A histidine stood at the edge of the surface this binder was meant to cover, on a target that was otherwise helical, with greasy patches lying close to acidic ones. The target was the cellobiose-specific IIA component of a bacterial phosphotransferase system (PTS), from Bacillota, a family whose IIA proteins pass on a phosphoryl group during sugar uptake. The binder was a three-helix miniprotein of 92 residues.

Target sequence: MEEMELICFQIISSVGEAKSCYVKAMEAARNRNFELAEKLISQGDDLCLEGHKIHGKLIQKEASGERVDMNLLLVHSEDQLVGAEIVKIMVLEILQVYQQLDDK

Starting binder sequence: SELEDELEEAADDFQSAAKALRNALLREDSDDTIEEAAEDVLRKAERLKRVVEEAREEGVELSLDVIAALVLMENKDDIELLLSFIKAKKNQ

Predicted structure:
Amino acid sequence: MEEMELICFQIISSVGEAKSCYVKAMEAARNRNFELAEKLISQGDDLCLEGHKIHGKLIQKEASGERVDMNLLLVHSEDQLVGAEIVKIMVLEILQVYQQLDDK
Amino acid sequence: SELEDELEEAADDFQSAAKALRNALLREDSDDTIEEAAEDVLRKAERLKRVVEEAREEGVELSLDVIAALVLMENKDDIELLLSFIKAKKNQ
Repeated sequence: MEEMELICFQIISSVGEAKSCYVKAMEAARNRNFELAEKLISQGDDLCLEGHKIHGKLIQKEASGERVDMNLLLVHSEDQLVGAEIVKIMVLEILQVYQQLDDK
Repeated sequence: SELEDELEEAADDFQSAAKALRNALLREDSDDTIEEAAEDVLRKAERLKRVVEEAREEGVELSLDVIAALVLMENKDDIELLLSFIKAKKNQ
């Protein structure tokens, strides 16, 4: 497998698991386990950071003058980075709802 | 119920397979190792899909753990694409 393909699939797999972690955090909060929910959010954040760091390798190559060819797989991997951030935003709002329900 | 237990098991197995594939990609394991991990993800995805379909037919509600696995399963097409790249290189 070529280096570019490997990088794109590394991003896709890392942020895919991040989204899964964020959704599991909602279940933990639903069950009133807010410590686990925060741990799962942190795990999702680590996975998103990993994906962004891998993507940053491509930015550094272009900044150094190396050519990085655009293709549909690369565009897709970048869409997944954005998708994970959107999922995080929605999940964080829902976690606040569960916390407010618990305070009542 | 037995079906709710099967849902959780299928979801856990799929997520474990996906994690193994991610780790193989990050370690830059051989194409054969990555291929084997990707095929396992697809097998677990097919099982999870079948159990979810049965649960929907019987009116069983999906837990957020199962839904989290289904969100991750949106990557199934990407896993199939990964396999096609590996197999294309073997034919060259």

The histidine was the target's His76, which the binder's Asp78 met with a hydrogen bond. Around it, the binder's first and third helices supplied most of the interface. Arg22 of the binder lay between the target's Glu17 and Glu50, and a greasy group, Leu25, Leu81, Leu82 and Phe85, gathered around the target's Phe9. The structures and the outcomes below were all computed; no experiment has tested any of them.

The first candidate put glutamate in place of Arg22, on the binder's first helix. The arginine had formed salt bridges with the target's Glu17 and Glu50 and packed against Ser13, Ser14, Glu17 and Leu47. Against the best design so far, the glutamate variant lost on predicted affinity, by a plain margin. The new side chain gained a hydrogen bond to the target's Ser14 but lay near Glu17 and Glu50, where like charges probably repelled. The starting design stayed the best so far.

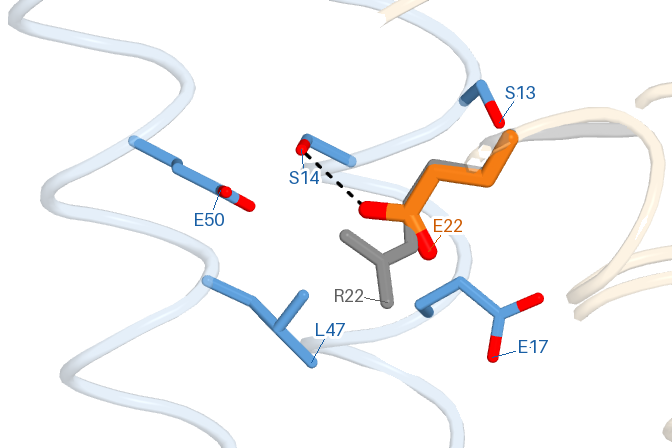
Glutamate (orange) in place of the binder's Arg22 (gray), with the target's Ser13, Ser14, Glu17, Leu47 and Glu50 in blue. Throughout, dashed lines are the polar contacts of just the one model drawn; the description keeps to bonds found in a majority of the models.

The next candidate carried two swaps on the third helix: tyrosine in place of Leu72, which had packed on the target's Gly16 and Glu17, and arginine in place of Leu82, which had packed on Met1 and Phe9. On the target, this pair was a probable impairment, and a large one. The model gave no trustworthy placement for either new side chain, so the contacts could not explain the loss. A charged arginine in a greasy setting was one plausible cause, but the two swaps were not separated. Neither was kept.

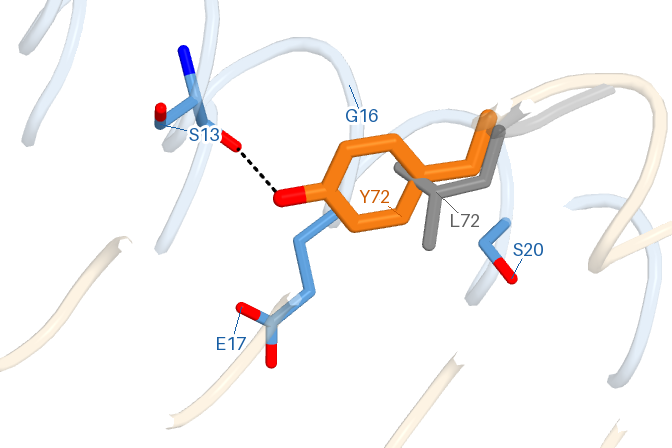
Tyrosine in place of the binder's Leu72, near the target's Ser13, Gly16, Glu17 and Ser20.

Methionine in place of Leu64 came next, also on the third helix, where the leucine had packed on the target's Met26, Glu27 and Arg30. The takeaway for this swap was that predicted binding held steady. Methionine still packed on Glu27 and Arg30 but not on Met26. One greasy side chain had replaced another, which probably explains the small effect. The leucine stayed.

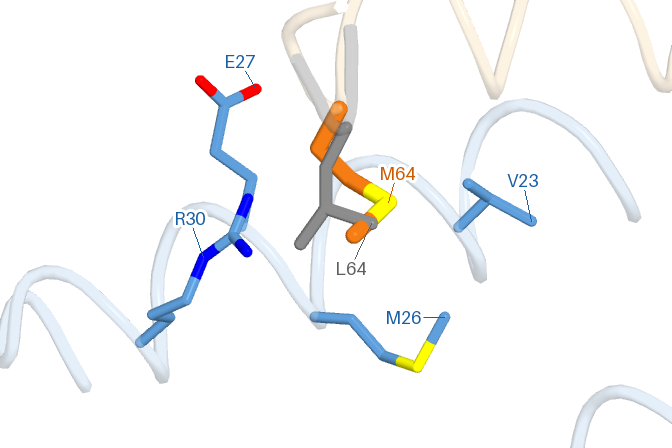
Methionine in place of the binder's Leu64, near the target's Val23, Met26, Glu27 and Arg30.

Two swaps followed together: histidine in place of Leu26, a first-helix residue that had packed on the target's Gln10 and Glu50, and tyrosine in place of Leu72, with its contacts to Gly16 and Glu17. The pair compromised predicted affinity for the target, plainly though not drastically. Histidine kept its predecessor's contacts and added hydrogen bonds to Ser14 and the backbone of Gln10, while tyrosine still packed on Gly16 and Glu17. Elsewhere, the binder's Leu25 lost its contact with Leu6. The contacts at the swapped positions did not explain the loss, and it could not be assigned to either swap. Both were dropped.

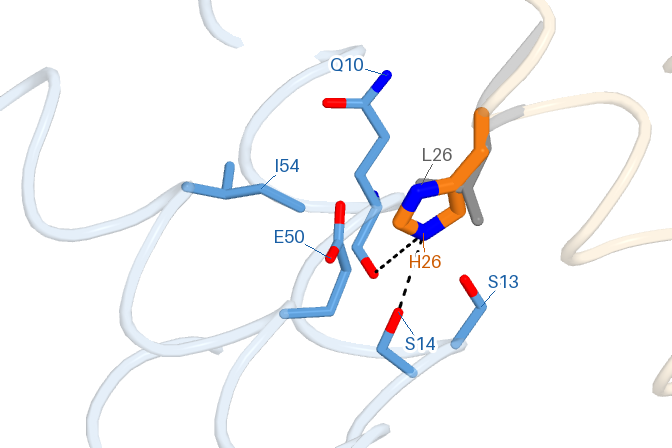
Histidine in place of the binder's Leu26, near the target's Gln10, Ser13, Ser14, Glu50 and Ile54.

Another double candidate placed lysine at Ala18, a first-helix residue that only grazed the target's Glu17, and isoleucine at Leu82, which had packed on Met1 and Phe9. Against the best design so far, it lost on predicted affinity by a wide margin. Lysine made no more of Glu17 than alanine had, and isoleucine kept Phe9 but let go of Met1. The binder's Gln15 and Ala68 also lost their hydrogen bonds to the target's Ser20. That disturbance may have contributed, but its source was unclear. The best design did not change.

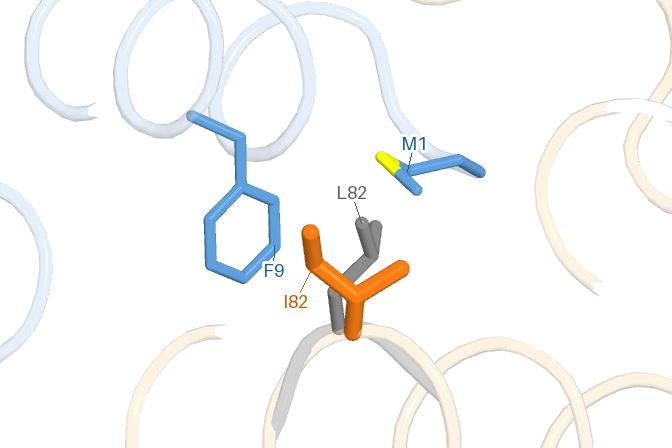
Isoleucine in place of the binder's Leu82, near the target's Met1 and Phe9.

Valine in place of Ala69 was a single swap on the third helix, at a spot where alanine had made only slight contact with the target's Ser20. On the target, it was a probable impairment of plain size. Valine touched Ser20 and Lys24 only lightly, and the binder's Gln15 lost its hydrogen bond to Ser20. The extra bulk may have fitted poorly there. Alanine was retained.

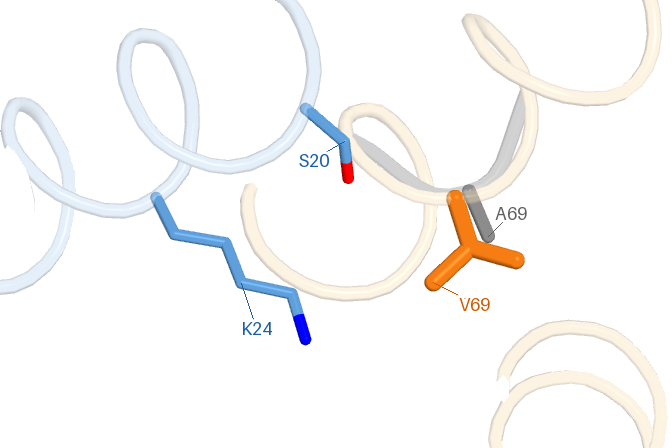
Valine in place of the binder's Ala69, near the target's Ser20 and Lys24.

The following candidate had isoleucine in place of Phe85, toward the end of the third helix, where the phenylalanine had packed on the target's Glu5 and Phe9. The takeaway was that predicted binding improved, by a plain margin. Isoleucine packed on the same two residues, and the binder's Asp31 no longer packed on Met1, so the contacts did not show where the gain came from. They did suggest that an aromatic ring was not needed here. This swap was carried forward, and the design with Ile85 became the best so far.

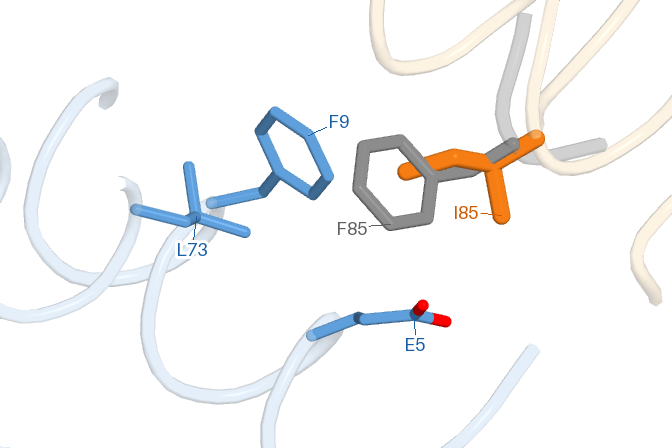
Isoleucine in place of the binder's Phe85, near the target's Glu5, Phe9 and Leu73.

On that new background, glycine replaced Leu26, which had packed on the target's Gln10 and Glu50, and methionine replaced Leu82, which had packed on Met1 and Phe9. The pair spared predicted affinity for the target. Glycine barely reached Gln10, whereas methionine held both of its predecessor's contacts. The binder's Arg22 lost its salt bridge with Glu50, while Asp31 and Ile34 packed on Met1. Gains and losses may have offset each other, though the contacts could not prove it. Neither swap was kept.

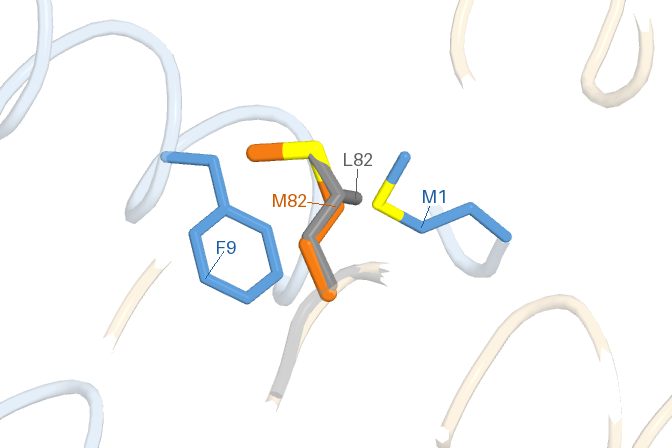
Methionine in place of the binder's Leu82, near the target's Met1 and Phe9.

Arginine in place of the binder's Lys19 tested a first-helix position that only skimmed the target's Glu17. Against the best design so far, the arginine variant tied on predicted affinity. The light contact with Glu17 was unchanged, as might be expected when one positive side chain replaces another. Lysine stayed.

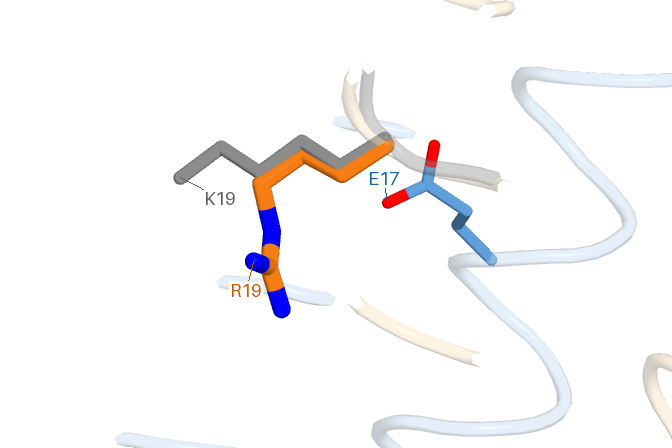
Arginine in place of the binder's Lys19, near the target's Glu17.

Next, leucine replaced the same Lys19, with its faint contact to the target's Glu17, and serine replaced Ala68. That third-helix alanine had made a hydrogen bond to Ser20 through its backbone and packed on Ser20, Val23 and Lys24. On the target, the pair was a probable impairment, plain in size. Both new residues kept the old contacts, but the binder's Arg22 lost its salt bridge with Glu17. Losing that charge pairing may have hurt, though neither swap could be singled out. The best design stood.

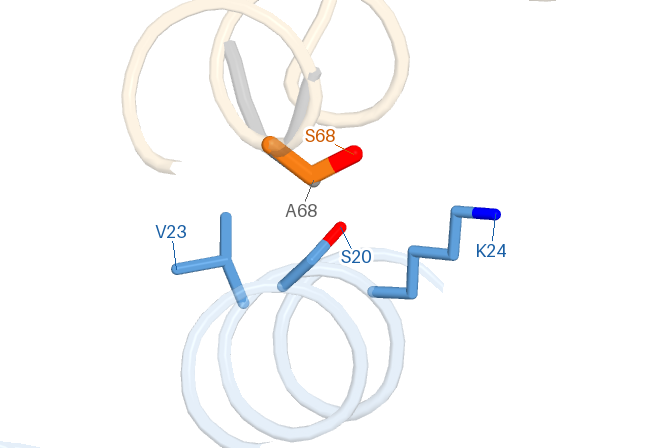
Serine in place of the binder's Ala68, near the target's Ser20, Val23 and Lys24.

Asparagine then took the place of Leu25 on the first helix. The leucine had packed on the target's Leu6 and Phe9, and its backbone had bonded to Gln10. The takeaway for this swap was that predicted binding deteriorated sharply. No reliable position emerged for the asparagine, so its contacts could not be read. A polar side chain was probably a poor substitute for a greasy one beside Leu6 and Phe9. The leucine was kept.

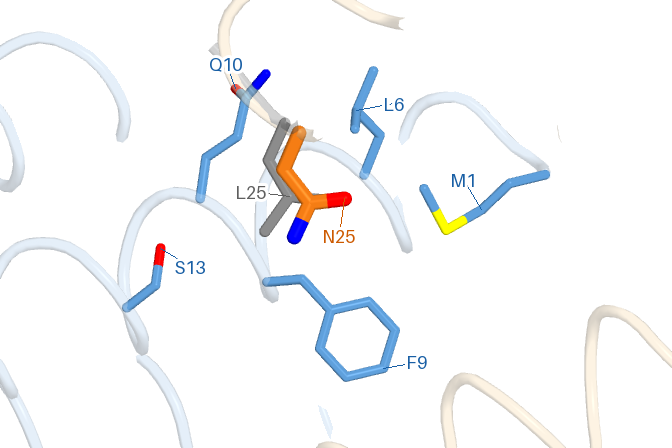
Asparagine in place of the binder's Leu25, near the target's Met1, Leu6, Phe9, Gln10 and Ser13.

A further pair put leucine in place of Arg22, with its salt bridges to the target's Glu17 and Glu50, and glutamate in place of Ile85, which packed on Glu5 and Phe9. Together they compromised predicted affinity for the target severely. Leucine still packed on Ser13, Ser14 and Glu17 but could form no salt bridge, and glutamate sat near the like-charged Glu5 without packing on Phe9. Both charge changes looked unfavorable, but their shares could not be divided. Arg22 and Ile85 remained.

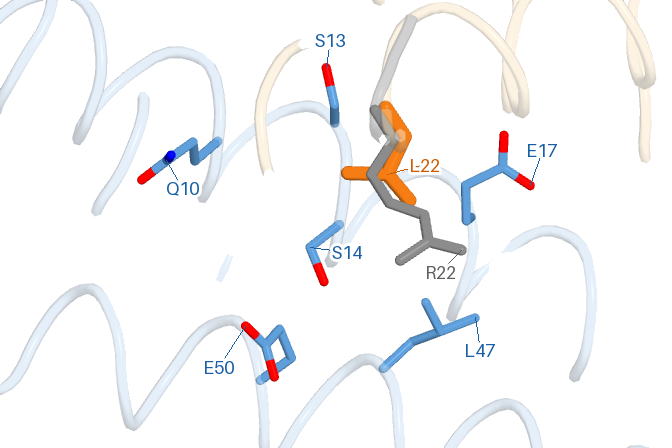
Leucine in place of the binder's Arg22, near the target's Gln10, Ser13, Ser14, Glu17, Leu47 and Glu50.

Valine in place of Arg22 examined that position alone, with the same contacts at stake: two salt bridges, and packing on the target's Ser13, Ser14, Glu17 and Leu47. Against the best design so far, the valine variant lost on predicted affinity by a large margin. Valine packed only on Ser13 and Glu17. The likeliest reason was the loss of a positive charge facing two acids. Arginine stayed in place.

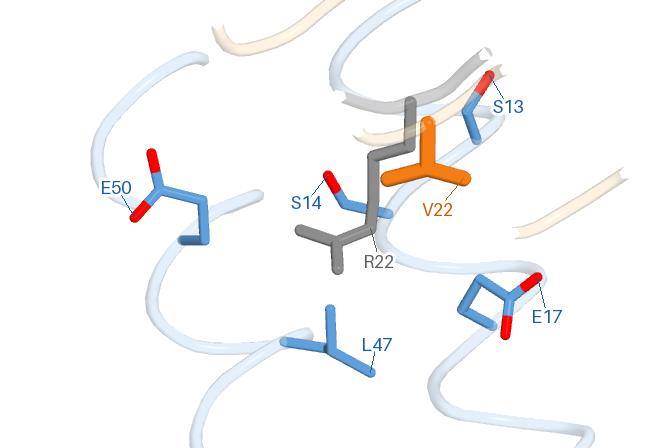
Valine in place of the binder's Arg22, near the target's Ser13, Ser14, Glu17, Leu47 and Glu50.

Asparagine in place of Asp31, on the second helix, altered a side chain that had hydrogen-bonded to the backbone of the target's Met1. On the target, this was a probable wash. Asparagine scarcely touched Met1, so the lost hydrogen bond seemed to carry little weight in the prediction. The aspartate was retained.

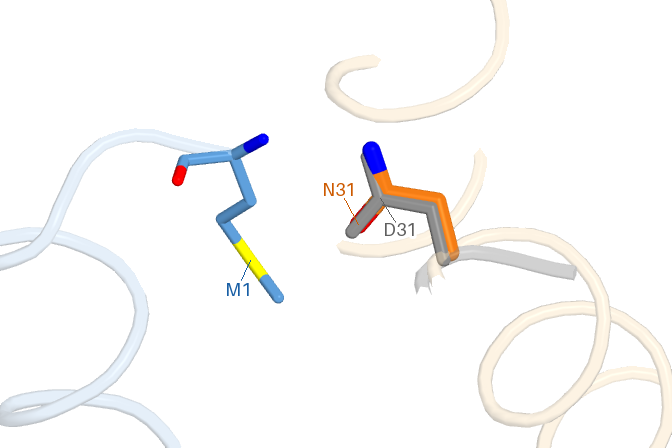
Asparagine in place of the binder's Asp31, near the target's Met1.

Valine in place of Ala68 returned to the third-helix residue whose backbone bonded to the target's Ser20 and whose side chain packed on Ser20, Val23 and Lys24. The takeaway was that predicted binding deteriorated badly. Valine still packed on Ser20 and Lys24, but the backbone hydrogen bond was gone. The larger side chain probably did not fit in so close a contact. Alanine stayed.

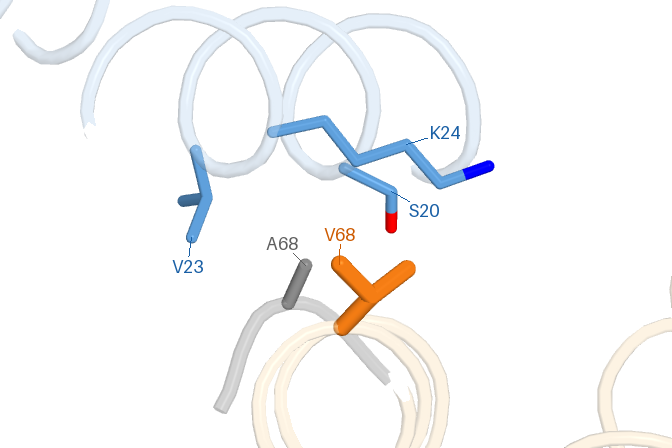
Valine in place of the binder's Ala68, near the target's Ser20, Val23 and Lys24.

Two swaps then arrived together: methionine in place of Leu26, which had packed on the target's Gln10 and Glu50, and glycine in place of Leu64, which had packed on Met26, Glu27 and Arg30. The pair boosted predicted affinity for the target by a plain margin. Methionine kept Gln10 and Glu50 and added Ile54, while glycine only brushed Val23 and Glu27. The binder's Val71 now packed on Val23. Methionine's extra greasy contact may have helped, but the two swaps were never separated. Both were carried forward, joining Ile85 in the new best design.

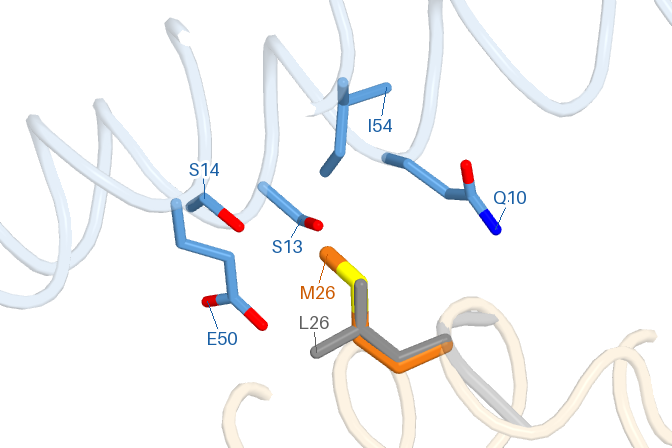
Methionine in place of the binder's Leu26, near the target's Gln10, Ser13, Ser14, Glu50 and Ile54.

Asparagine in place of Asp65 followed, on the third helix, where the aspartate now made only marginal contact with the target's Lys24. Against the best design so far, the asparagine variant tied on predicted affinity. It lightly touched Lys24 and Glu27, and the binder's Gln15 lost its hydrogen bond to Ser20 without visible penalty. So slight a contact probably left little to gain or lose. The aspartate stayed.

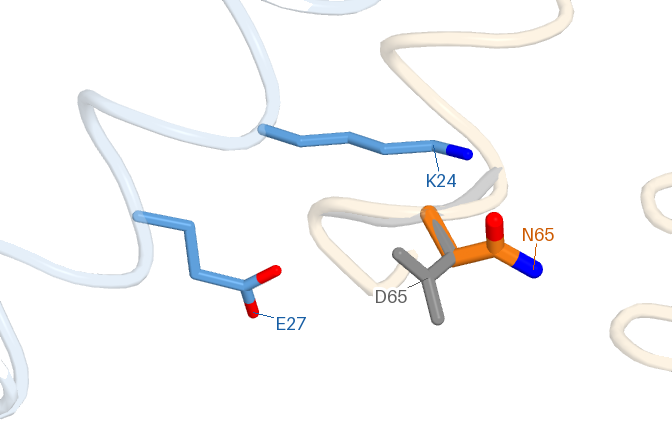
Asparagine in place of the binder's Asp65, near the target's Lys24 and Glu27.

Isoleucine was placed at the same Asp65, with the same marginal contact to the target's Lys24. On the target, this too was a probable wash. Isoleucine grazed Lys24 and Glu27, and the binder's Val71 no longer packed on Val23. Polar or greasy, the side chain here seemed to matter little. The best design was unchanged.

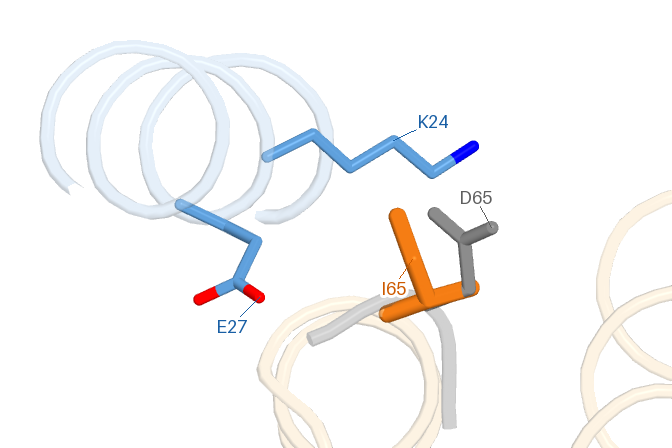
Isoleucine in place of the binder's Asp65, near the target's Lys24 and Glu27.

Glycine in place of Ala68 revisited the backbone hydrogen bond to the target's Ser20 and the packing on Ser20, Val23 and Lys24. The takeaway for this swap was that predicted binding improved, again plainly. Glycine gave up the packing but kept the backbone hydrogen bond. With so little room at this spot, removing a side chain may have eased the fit. The swap was carried forward.

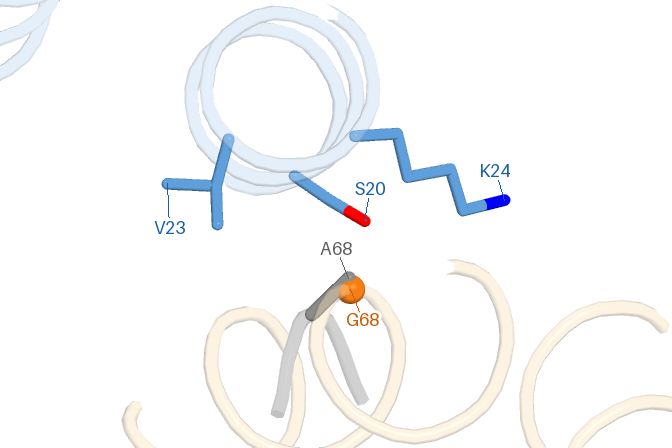
Glycine in place of the binder's Ala68, near the target's Ser20, Val23 and Lys24.

That candidate was the overall best, and its predicted affinity was far better than the starting design's. It differed from the start by Met26, Gly64, Gly68 and Ile85.

Final binder sequence: SELEDELEEAADDFQSAAKALRNALMREDSDDTIEEAAEDVLRKAERLKRVVEEAREEGVELSGDVIGALVLMENKDDIELLLSIIKAKKNQ

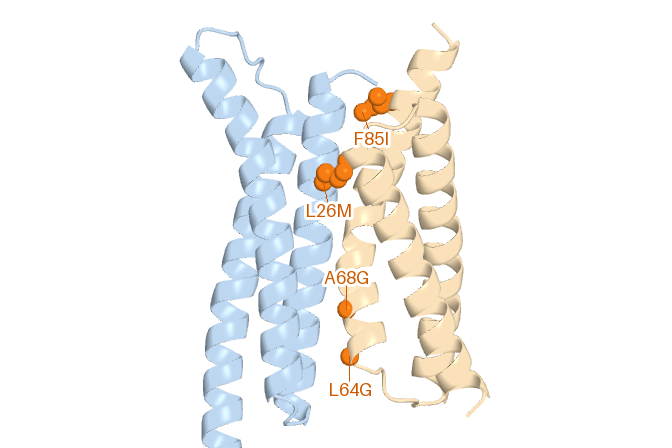
The whole final complex, with the target in pale blue, the binder in pale orange and the side chains that differ from the start as orange spheres.

Taken together, the predictions favored a binder that answered each part of this target in kind. Facing the target's Glu17 and Glu50, they favored arginine at position 22; glutamate and valine each lost there alone, and leucine lost in company with another swap. Beside Leu6 and Phe9, they favored a greasy residue at position 25, where asparagine fared very badly. At position 85, isoleucine was preferred to phenylalanine, and glutamate appeared only in a failing pair. Position 82 probably also wanted a greasy side chain, with methionine tolerated in a pair, but isoleucine there belonged to a pair that did badly, so shape may matter too.

Against Ser20, the predictions favored the smallest residue at position 68: glycine did better than alanine, and valine much worse. Neighboring position 69 also disfavored valine. Methionine at 26 and glycine at 64 were favored only as a pair, so their separate worth remained open. Positions 19, 31 and 65 tolerated the single swaps tried, which made them weaker places to look for gains. The things to avoid were negative charge near the target's acids, polar groups in the greasy patch around Phe9, and added bulk close to Ser20.